Side-chain replacements in a minibinder against a head decoration protein

The target, a head decoration protein from Eubacteriales, has the sequence: MYFKQTEYESSPEFLASQHYINFTTTISDVGVRADENGRKYVLAGTVIGADGKAATTSTVSSQAVIGILFSTVDVTHGPQPGALMAEGYVIEARLKQAIDNSGTLQEEIKTSLTTKCPKITLR

The starting design, an 89-residue minibinder, has the sequence: HNSSGKISEEELNRLMAELAKAARPYADELKNAETDEEMEKVFNSLPPKVQELFRKVLKAEMAYEGQVGGPDEDEILLFMQFFVYRNFQ

Predicted starting complex, target first:
């Protein structure tokens, strides 16, 4: 009776339940700013488009949103594989594109997410 | 360490490319399917070899992500949608 222990770190803060399905895509380093230590991260809870980049209000008109990044990806040295949630239950206010004062995603991003990822439930 | 045969990123990418090539003749139908019902109709209309390849690649994806279990109807349709967005826009 083995458990998989490689992913036993605490659940992402945006998870509302332990039911989810993840698929792999390449996470782009384009436009990712380095932090104070020179590292480039794409953070868990980022809404990701088909181009492997964080969704913006301008990109969602031309590119489908395909999921929410499940685990932070270090792209300091270029694109890297990342786990995207394609199905699951999500606390909207904890997503990286959520507006802190409103606790909701920007409207264009939210519309794309709910339309293109109908198996992701926002709470 | 898990000693079972984990699929490498390179092998997963190879399988995804094989699926993309096999599915390309059906790209318009796949792109136009927006609901589970529409996607299920398209899936059932694909040649059996293409259906089998979708299931094979889904199984490889789930193994790469560490998610055990076989594909079922809901997971296959979800994967098809993800696949279309990633590969056919």
């Amino acid at each position: 009776m083995y458990f998989k222990q490689t992913e036993y770190e605490s659940s992402p803060e945006f998870l509302a339940s332990q039911h989810y399905i993840n698929f792999t895509t390449t996470i782009s380093d384009v436009g990712v700013r380095a932090d104070e230590n020179g590292r480039k991260y794409v953070l868990a809870g980022t809404v990701i488009g088909a181009d492997g980049k964080a969704a913006t209000t301008s990109t969602v008109s031309s590119q489908a949103v395909i999921g929410i990044l499940f685990s932070t990806v270090d792209v300091t040295h270029g694109p890297q594989p990342g786990a995207l949630m394609a199905e699951g239950y999500v606390i909207e206010a904890r997503l990286k594109q959520a507006i802190d004062n409103s606790g909701t995603l920007q409207e264009e991003i939210k519309t794309s997410l709910t339309t293109k990822c109908p198996k992701i439930t926002l709470r | 360490h898990n000693s079972s045969g984990k699929i490498s990123e390179e092998e997963l990418n190879r399988l995804m490319a094989e699926l993309a090539k096999a599915a390309r003749p059906y790209a318009d139908e796949l792109k136009n399917a927006e609901t589970d019902e529409e996607m299920e109709k398209v899936f059932n209309s694909l040649p059996p070899k293409v259906q089998e390849l979708f299931r094979k690649v889904l199984k490889a994806e789930m193994a790469y992500e560490g998610q055990v279990g076989g594909p079922d109807e809901d997971e296959i349709l979800l994967f098809m949608q993800f696949f279309v967005y990633r590969n056919f826009q």

The site centres on the target strand running from I21 to T26. Binder helices 4 and 5 gather nonpolar side chains around target F23 and donate or accept hydrogen bonds at target T24, while helix 5 also reaches target A64, I66, K116 and K119.

All structures and outcomes here are computational predictions, not measurements of binding. Each mutant is built on and compared with the incumbent, the best design so far, and its replacements are discarded unless it takes over that role.

1. Q67->M/F82->K alters a binder loop glutamine that hydrogen-bonds to the backbone of target N22 and a phenylalanine resting on target F23 and I66. The mutant's predicted grip is far looser than before. No reliable pose emerges. Burying a charge in a nonpolar patch is a plausible cause, although methionine also forfeits the hydrogen bond.

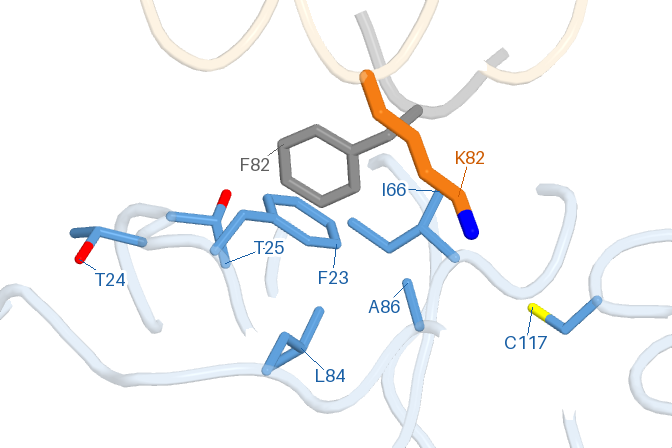
F82->K near target F23, I66 and L84, with the old side chain gray, the new one orange and target residues blue. Each close-up shows one of several predicted models, with close polar atoms joined by dashes; only those that persist from model to model count as bonds in the text.

2. E61->R/E65->D changes two helix 4 glutamates, both touching target F23 and hydrogen-bonded to target T24. This binder is predicted to bind much more weakly than the incumbent. It cannot be placed with confidence, perhaps because arginine cannot accept hydrogen bonds as a carboxylate does, though the replacements are not separated here.

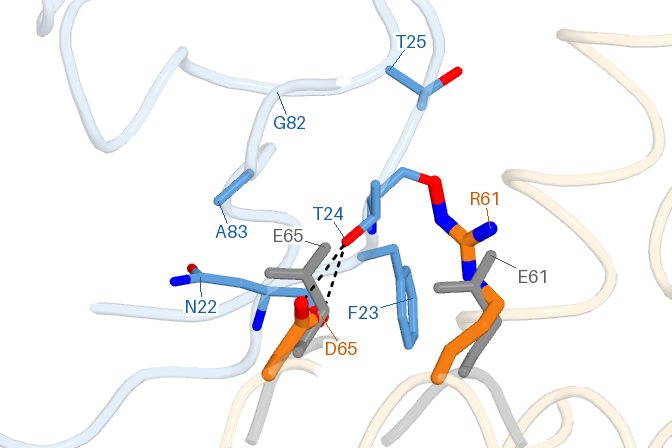
E61->R/E65->D beside target N22, F23 and T24.

3. Y85->F removes the hydroxyl from a helix 5 tyrosine lying against target A64, I66 and K116. The computed affinity falls. The pose becomes uncertain, and since the hydroxyl had no identified hydrogen bond, the contacts leave the loss unexplained.

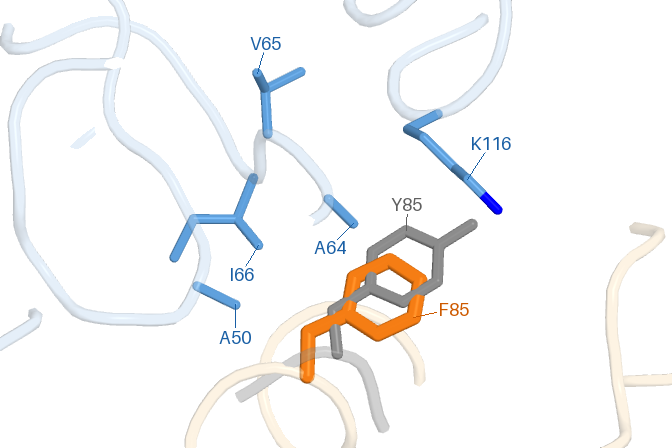
Y85->F near target A64, I66 and K116.

4. E61->D/E65->N shortens both glutamates that bond to target T24 and neutralises the second. With these applied, predicted binding goes up, and the mutant becomes the incumbent. Binder D61 preserves the glutamate's contacts, while N65 keeps its bond to target T24 but sheds its packing. Binder F82 now touches that threonine, and R86 loses its bond to the threonine's backbone. Shorter side chains may hold the strand with less flexibility to surrender, but neither can be credited alone.

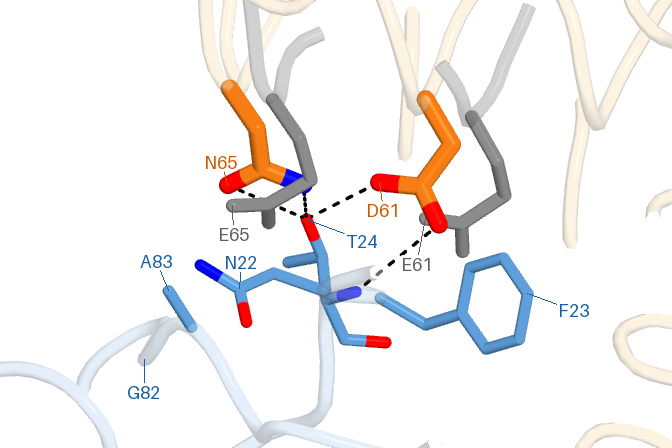
E61->D/E65->N beside target N22, F23 and T24.

5. G70->E/R86->Y replaces a loop glycine with no lasting target contact and an arginine hydrogen-bonded to target T25. Introducing the pair lowers the predicted affinity. Binder E70 makes no lasting contact either, and Y86 trades the hydrogen bond for packing on target I66. Binder Q67, E75 and F82 also lose contacts along the strand, suggesting a wider disturbance.

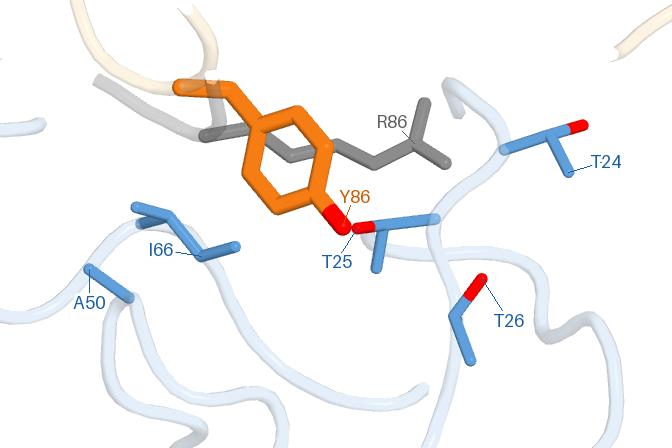
R86->Y near target T25 and I66.

6. Q81->R replaces a helix 5 glutamine that only grazes target K116. Predicted recognition of the target is greatly improved, and this mutant is the new incumbent. The arginine lies against target P118 with no other contact changing, so the gain probably comes from its long side chain covering the proline ring. No salt bridge appears.

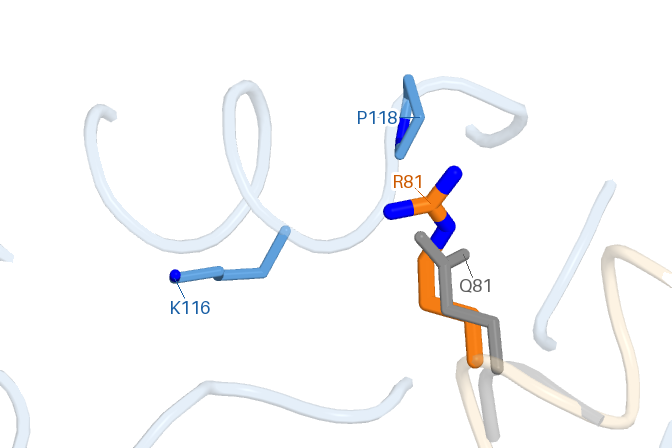
Q81->R near target K116 and P118.

7. N65->H/F82->M alters the asparagine bonded to target T24 and the phenylalanine now nestled among target F23, T24, I66 and L84. The modelled grip is far looser. Binder H65 actually gains packing and a backbone hydrogen bond, whereas M82 retains only target F23, and Q67 loses a bond to the backbone of target Y20. The thinner packing at 82 is the likelier cause.

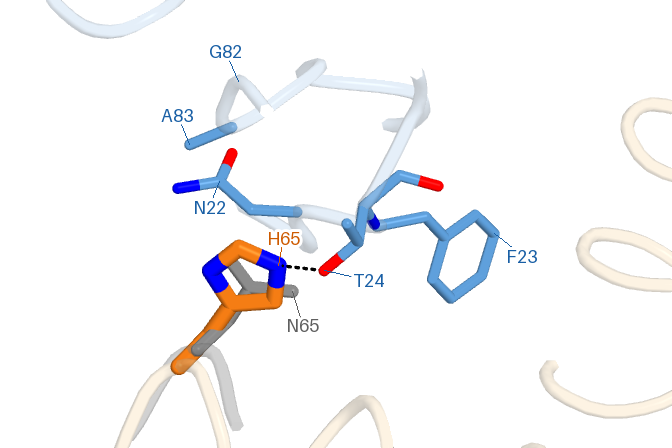
N65->H beside target N22, F23, T24 and A83.

8. L58->I/L78->F changes two leucines that touch target F23, the second also reaching target I21, A86 and K119. This binder is expected to bind much more weakly than the incumbent. No dependable pose is found. Both replacements remain nonpolar, which suggests a problem of shape, from either earlier branching or a bulky ring.

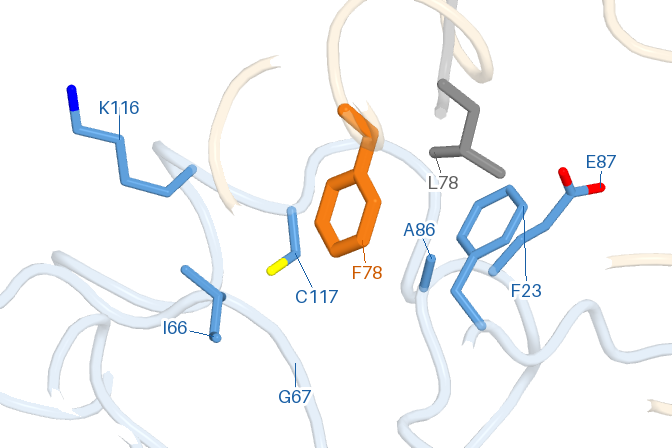
L78->F near target F23, I66, A86 and E87.

9. F82->I alone alters the ring contacting target F23, T24, I66 and L84. The predicted affinity falls. Isoleucine keeps most of those partners, exchanging target T24 for A86, and binder Q67 gains packing on target N22. A flat aromatic ring apparently fills this patch better than a smaller, branched side chain.

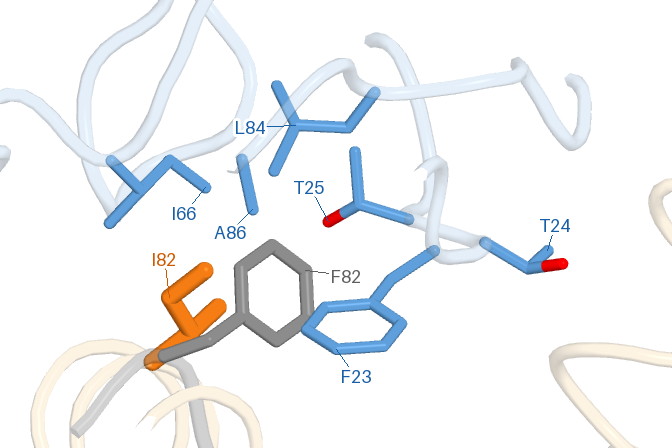
F82->I among target F23, I66, L84 and A86.

10. Y85->F returns on the present incumbent, whose tyrosine still touches target A64, I66 and K116. If it is applied, binding is predicted to go down sharply. Phenylalanine retains only target I66. Together with mutant 3, this suggests that a polar group helps seat the side chain near target A64 and K116.

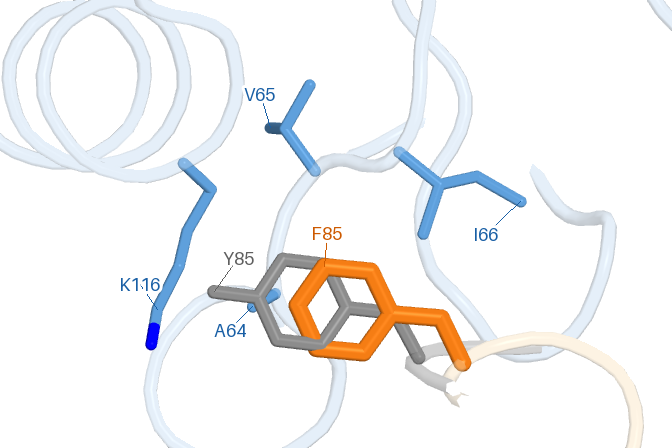
Y85->F near target A64, V65, I66 and K116.

11. R81->Y puts an aromatic ring in place of the arginine on target P118. Introducing it greatly lowers the computed affinity. Tyrosine holds no stable contact, perhaps because its rigid ring cannot follow arginine's path to the proline.

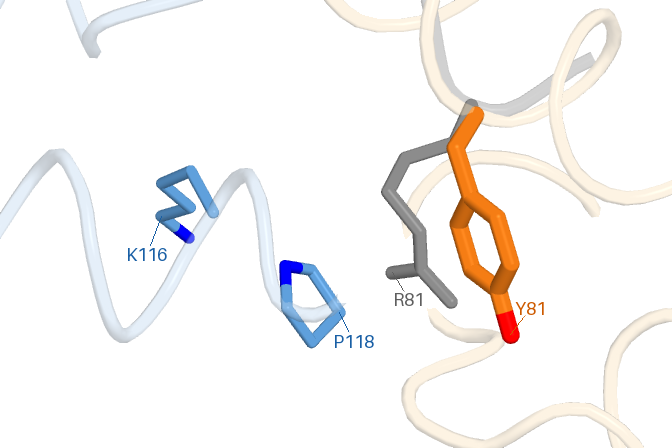
R81->Y near target K116 and P118.

12. D61->R replaces the aspartate that touches target F23 and bonds to both the side chain and backbone of target T24. Predicted recognition is far poorer than in the incumbent. The model finds no trustworthy pose. Arginine here is thus damaging by itself and could account for mutant 2, presumably because the site needs a compact hydrogen-bond acceptor.

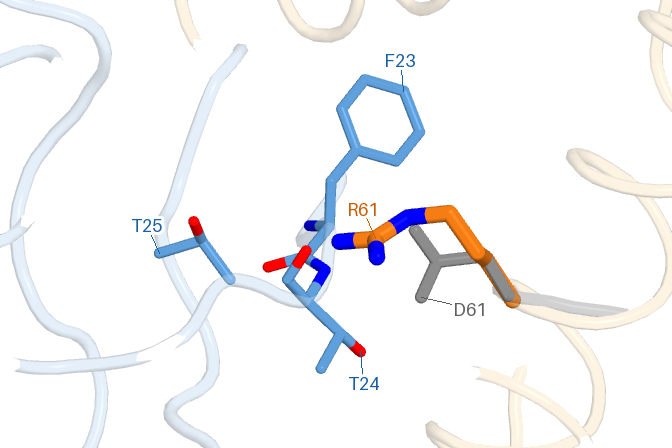
D61->R near target F23, T24 and T25, with the mutant laid onto the earlier design's pose.

13. L12->M/N65->D changes a helix 1 leucine resting on target T24 and the asparagine bonded to the same residue. The predicted grip is much looser. Binder M12 loses contact, and although D65 bonds to the threonine's side chain and backbone, D61 loses its side-chain bond and F82 its packing there. The neighbouring aspartates may compete for one partner, but the lost leucine could matter as much.

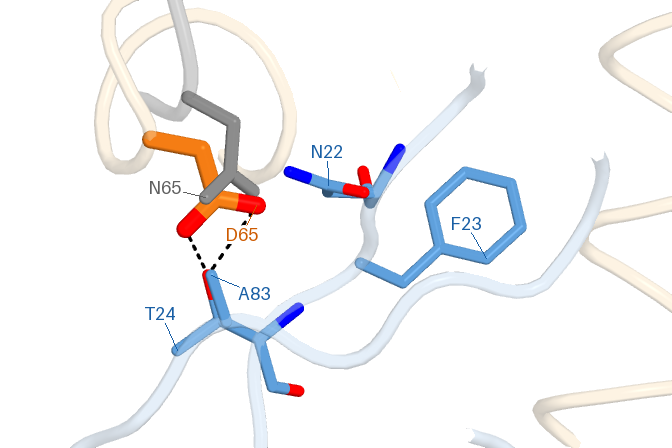
N65->D beside target N22, F23 and T24.

14. E75->I replaces a helix 5 glutamate that merely brushes target I21 and F23. This binder is predicted to bind about as strongly as the incumbent, which stays. Isoleucine packs against target I21 while binder Q67 loses its bond to target Y20, so gain and loss may cancel.

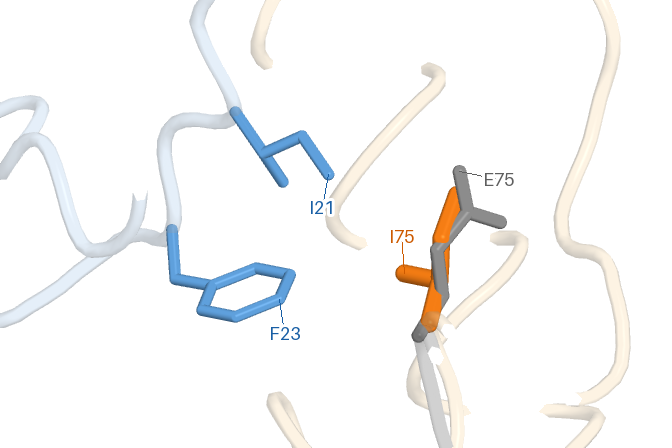
E75->I near target I21 and F23.

15. D61->A/Q67->R replaces the aspartate bonded to target T24 and the glutamine bonded to the backbone of target Y20 and N22. The modelled affinity falls steeply. No convincing pose results. Alanine's inability to hydrogen-bond fits the need for an acceptor at 61, though the arginine may contribute.

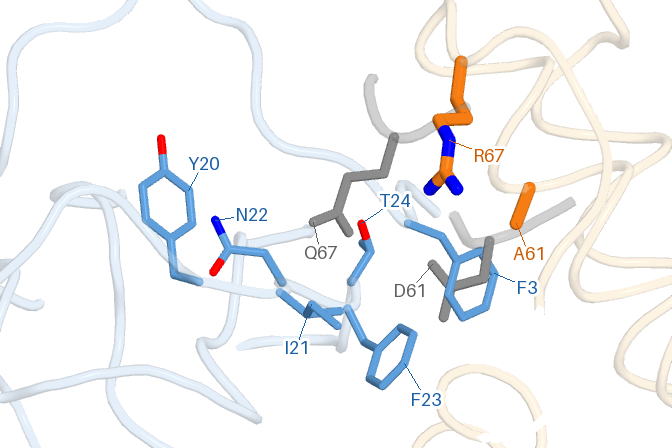
D61->A/Q67->R along target Y20 to T24.

16. N65->Q/R86->Y alters the residues hydrogen-bonded to target T24 and T25, respectively. If both are applied, predicted binding goes down. Binder Q65 bonds to the backbone of target N22 instead, Y86 bonds to the backbone of target T26, and Q67 loses its backbone bonds. The tyrosine, shared with mutant 5, is a suspect, but it is never tested alone.

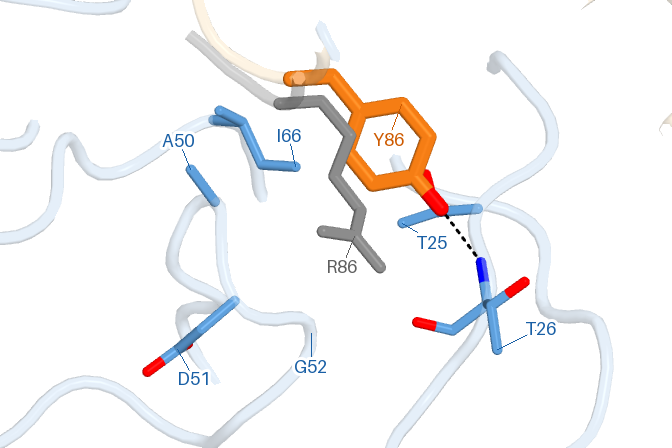
R86->Y near target T25, T26 and I66.

17. L12->F/R81->M changes the residues lying on target T24 and P118, respectively. Introducing them greatly lowers the expected affinity. Binder F12 still touches target T24, but M81 has no lasting contact, and Q67 and F82 lose contacts on the strand. As in mutant 11, leaving the proline uncovered is a likely cost.

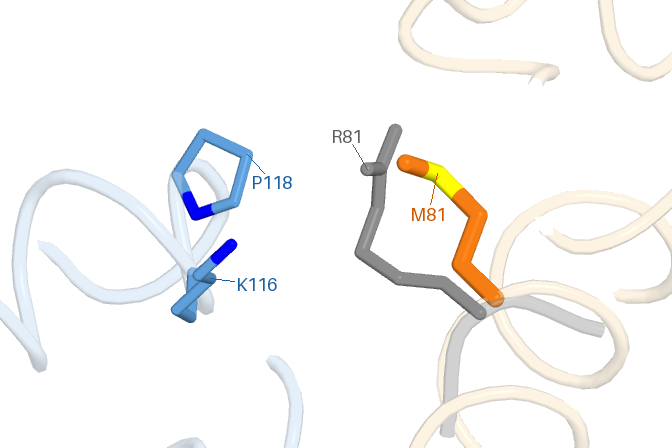
R81->M near target K116 and P118.

18. N65->Q/Y85->N replaces the asparagine bonded to target T24 and the tyrosine against target A64, I66 and K116. Predicted recognition is improved, and the mutant becomes the incumbent. Binder N85 gives up target I66 but bonds to the backbone of target K116; binder Q89 also bonds to that lysine, and L78 reaches target E87. Binder Q65 and Q67 behave as in mutant 16, so the new bonds at the lysine may explain the difference, although Y85->N is not isolated.

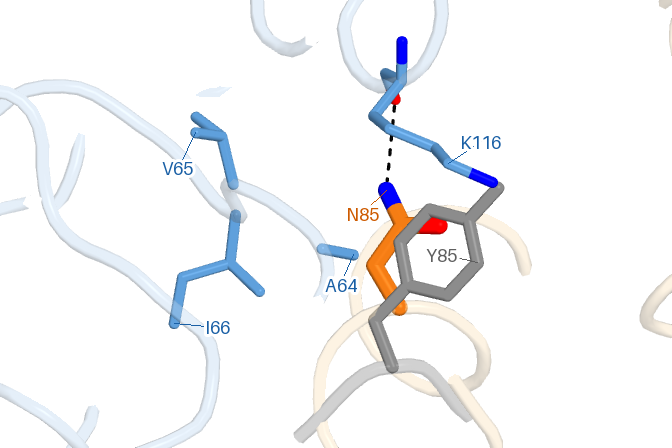
Y85->N near target A64, I66 and K116.

19. N13->A/V84->A trims an asparagine that skims target T26 and a valine with no lasting target contact. The predicted grip is about the same as before, and the incumbent stays. Neither alanine engages the target, and binder Q89 loses its bond to target K116, suggesting that this bond and both side chains contribute little.

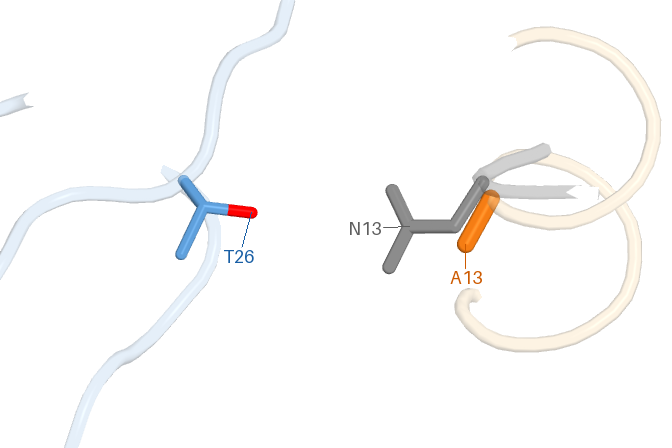
N13->A near target T26.

The best design overall is mutant 18, which differs from the start by E61->D/E65->Q/Q81->R/Y85->N. It is predicted to bind far better than the starting design, and its interface is modelled with confidence.

Its sequence is: HNSSGKISEEELNRLMAELAKAARPYADELKNAETDEEMEKVFNSLPPKVQELFRKVLKADMAYQGQVGGPDEDEILLFMRFFVNRNFQ

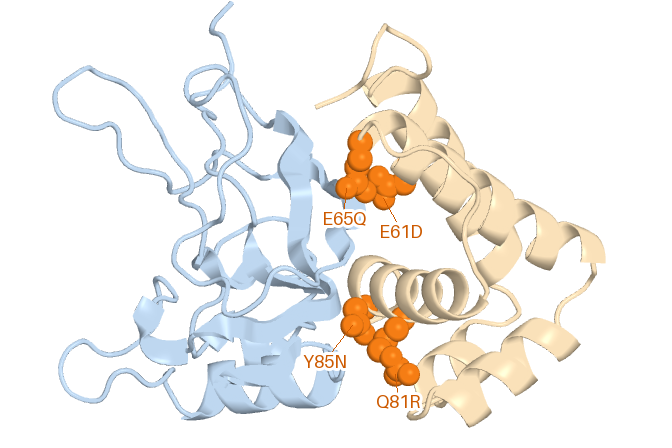
The final complex, with the target pale blue, the binder pale orange and side chains that differ from the start as orange spheres.

Against this target, the predictions favor a closely fitted nonpolar cluster around target F23, with phenylalanine at binder position 82 and, on less direct evidence, leucines at 58 and 78. Along the same strand they favor an acidic acceptor at 61 for target T24 and a neutral amide at 65, each judged partly through paired replacements. Nearer the target's C-terminus, they favor arginine at 81 against target P118 and a polar-tipped residue at 85, with asparagine reaching the backbone of target K116. Binder positions 13, 75 and 84 appear tolerant.

The predictions argue against arginine at 61, tyrosine at 81, isoleucine at 82 and phenylalanine at 85, each unfavorable on its own. Losing the acceptor at 61, placing lysine or methionine at 82, or using aspartate at 65 or tyrosine at 86 also looks unwise, though these were tried only alongside another replacement.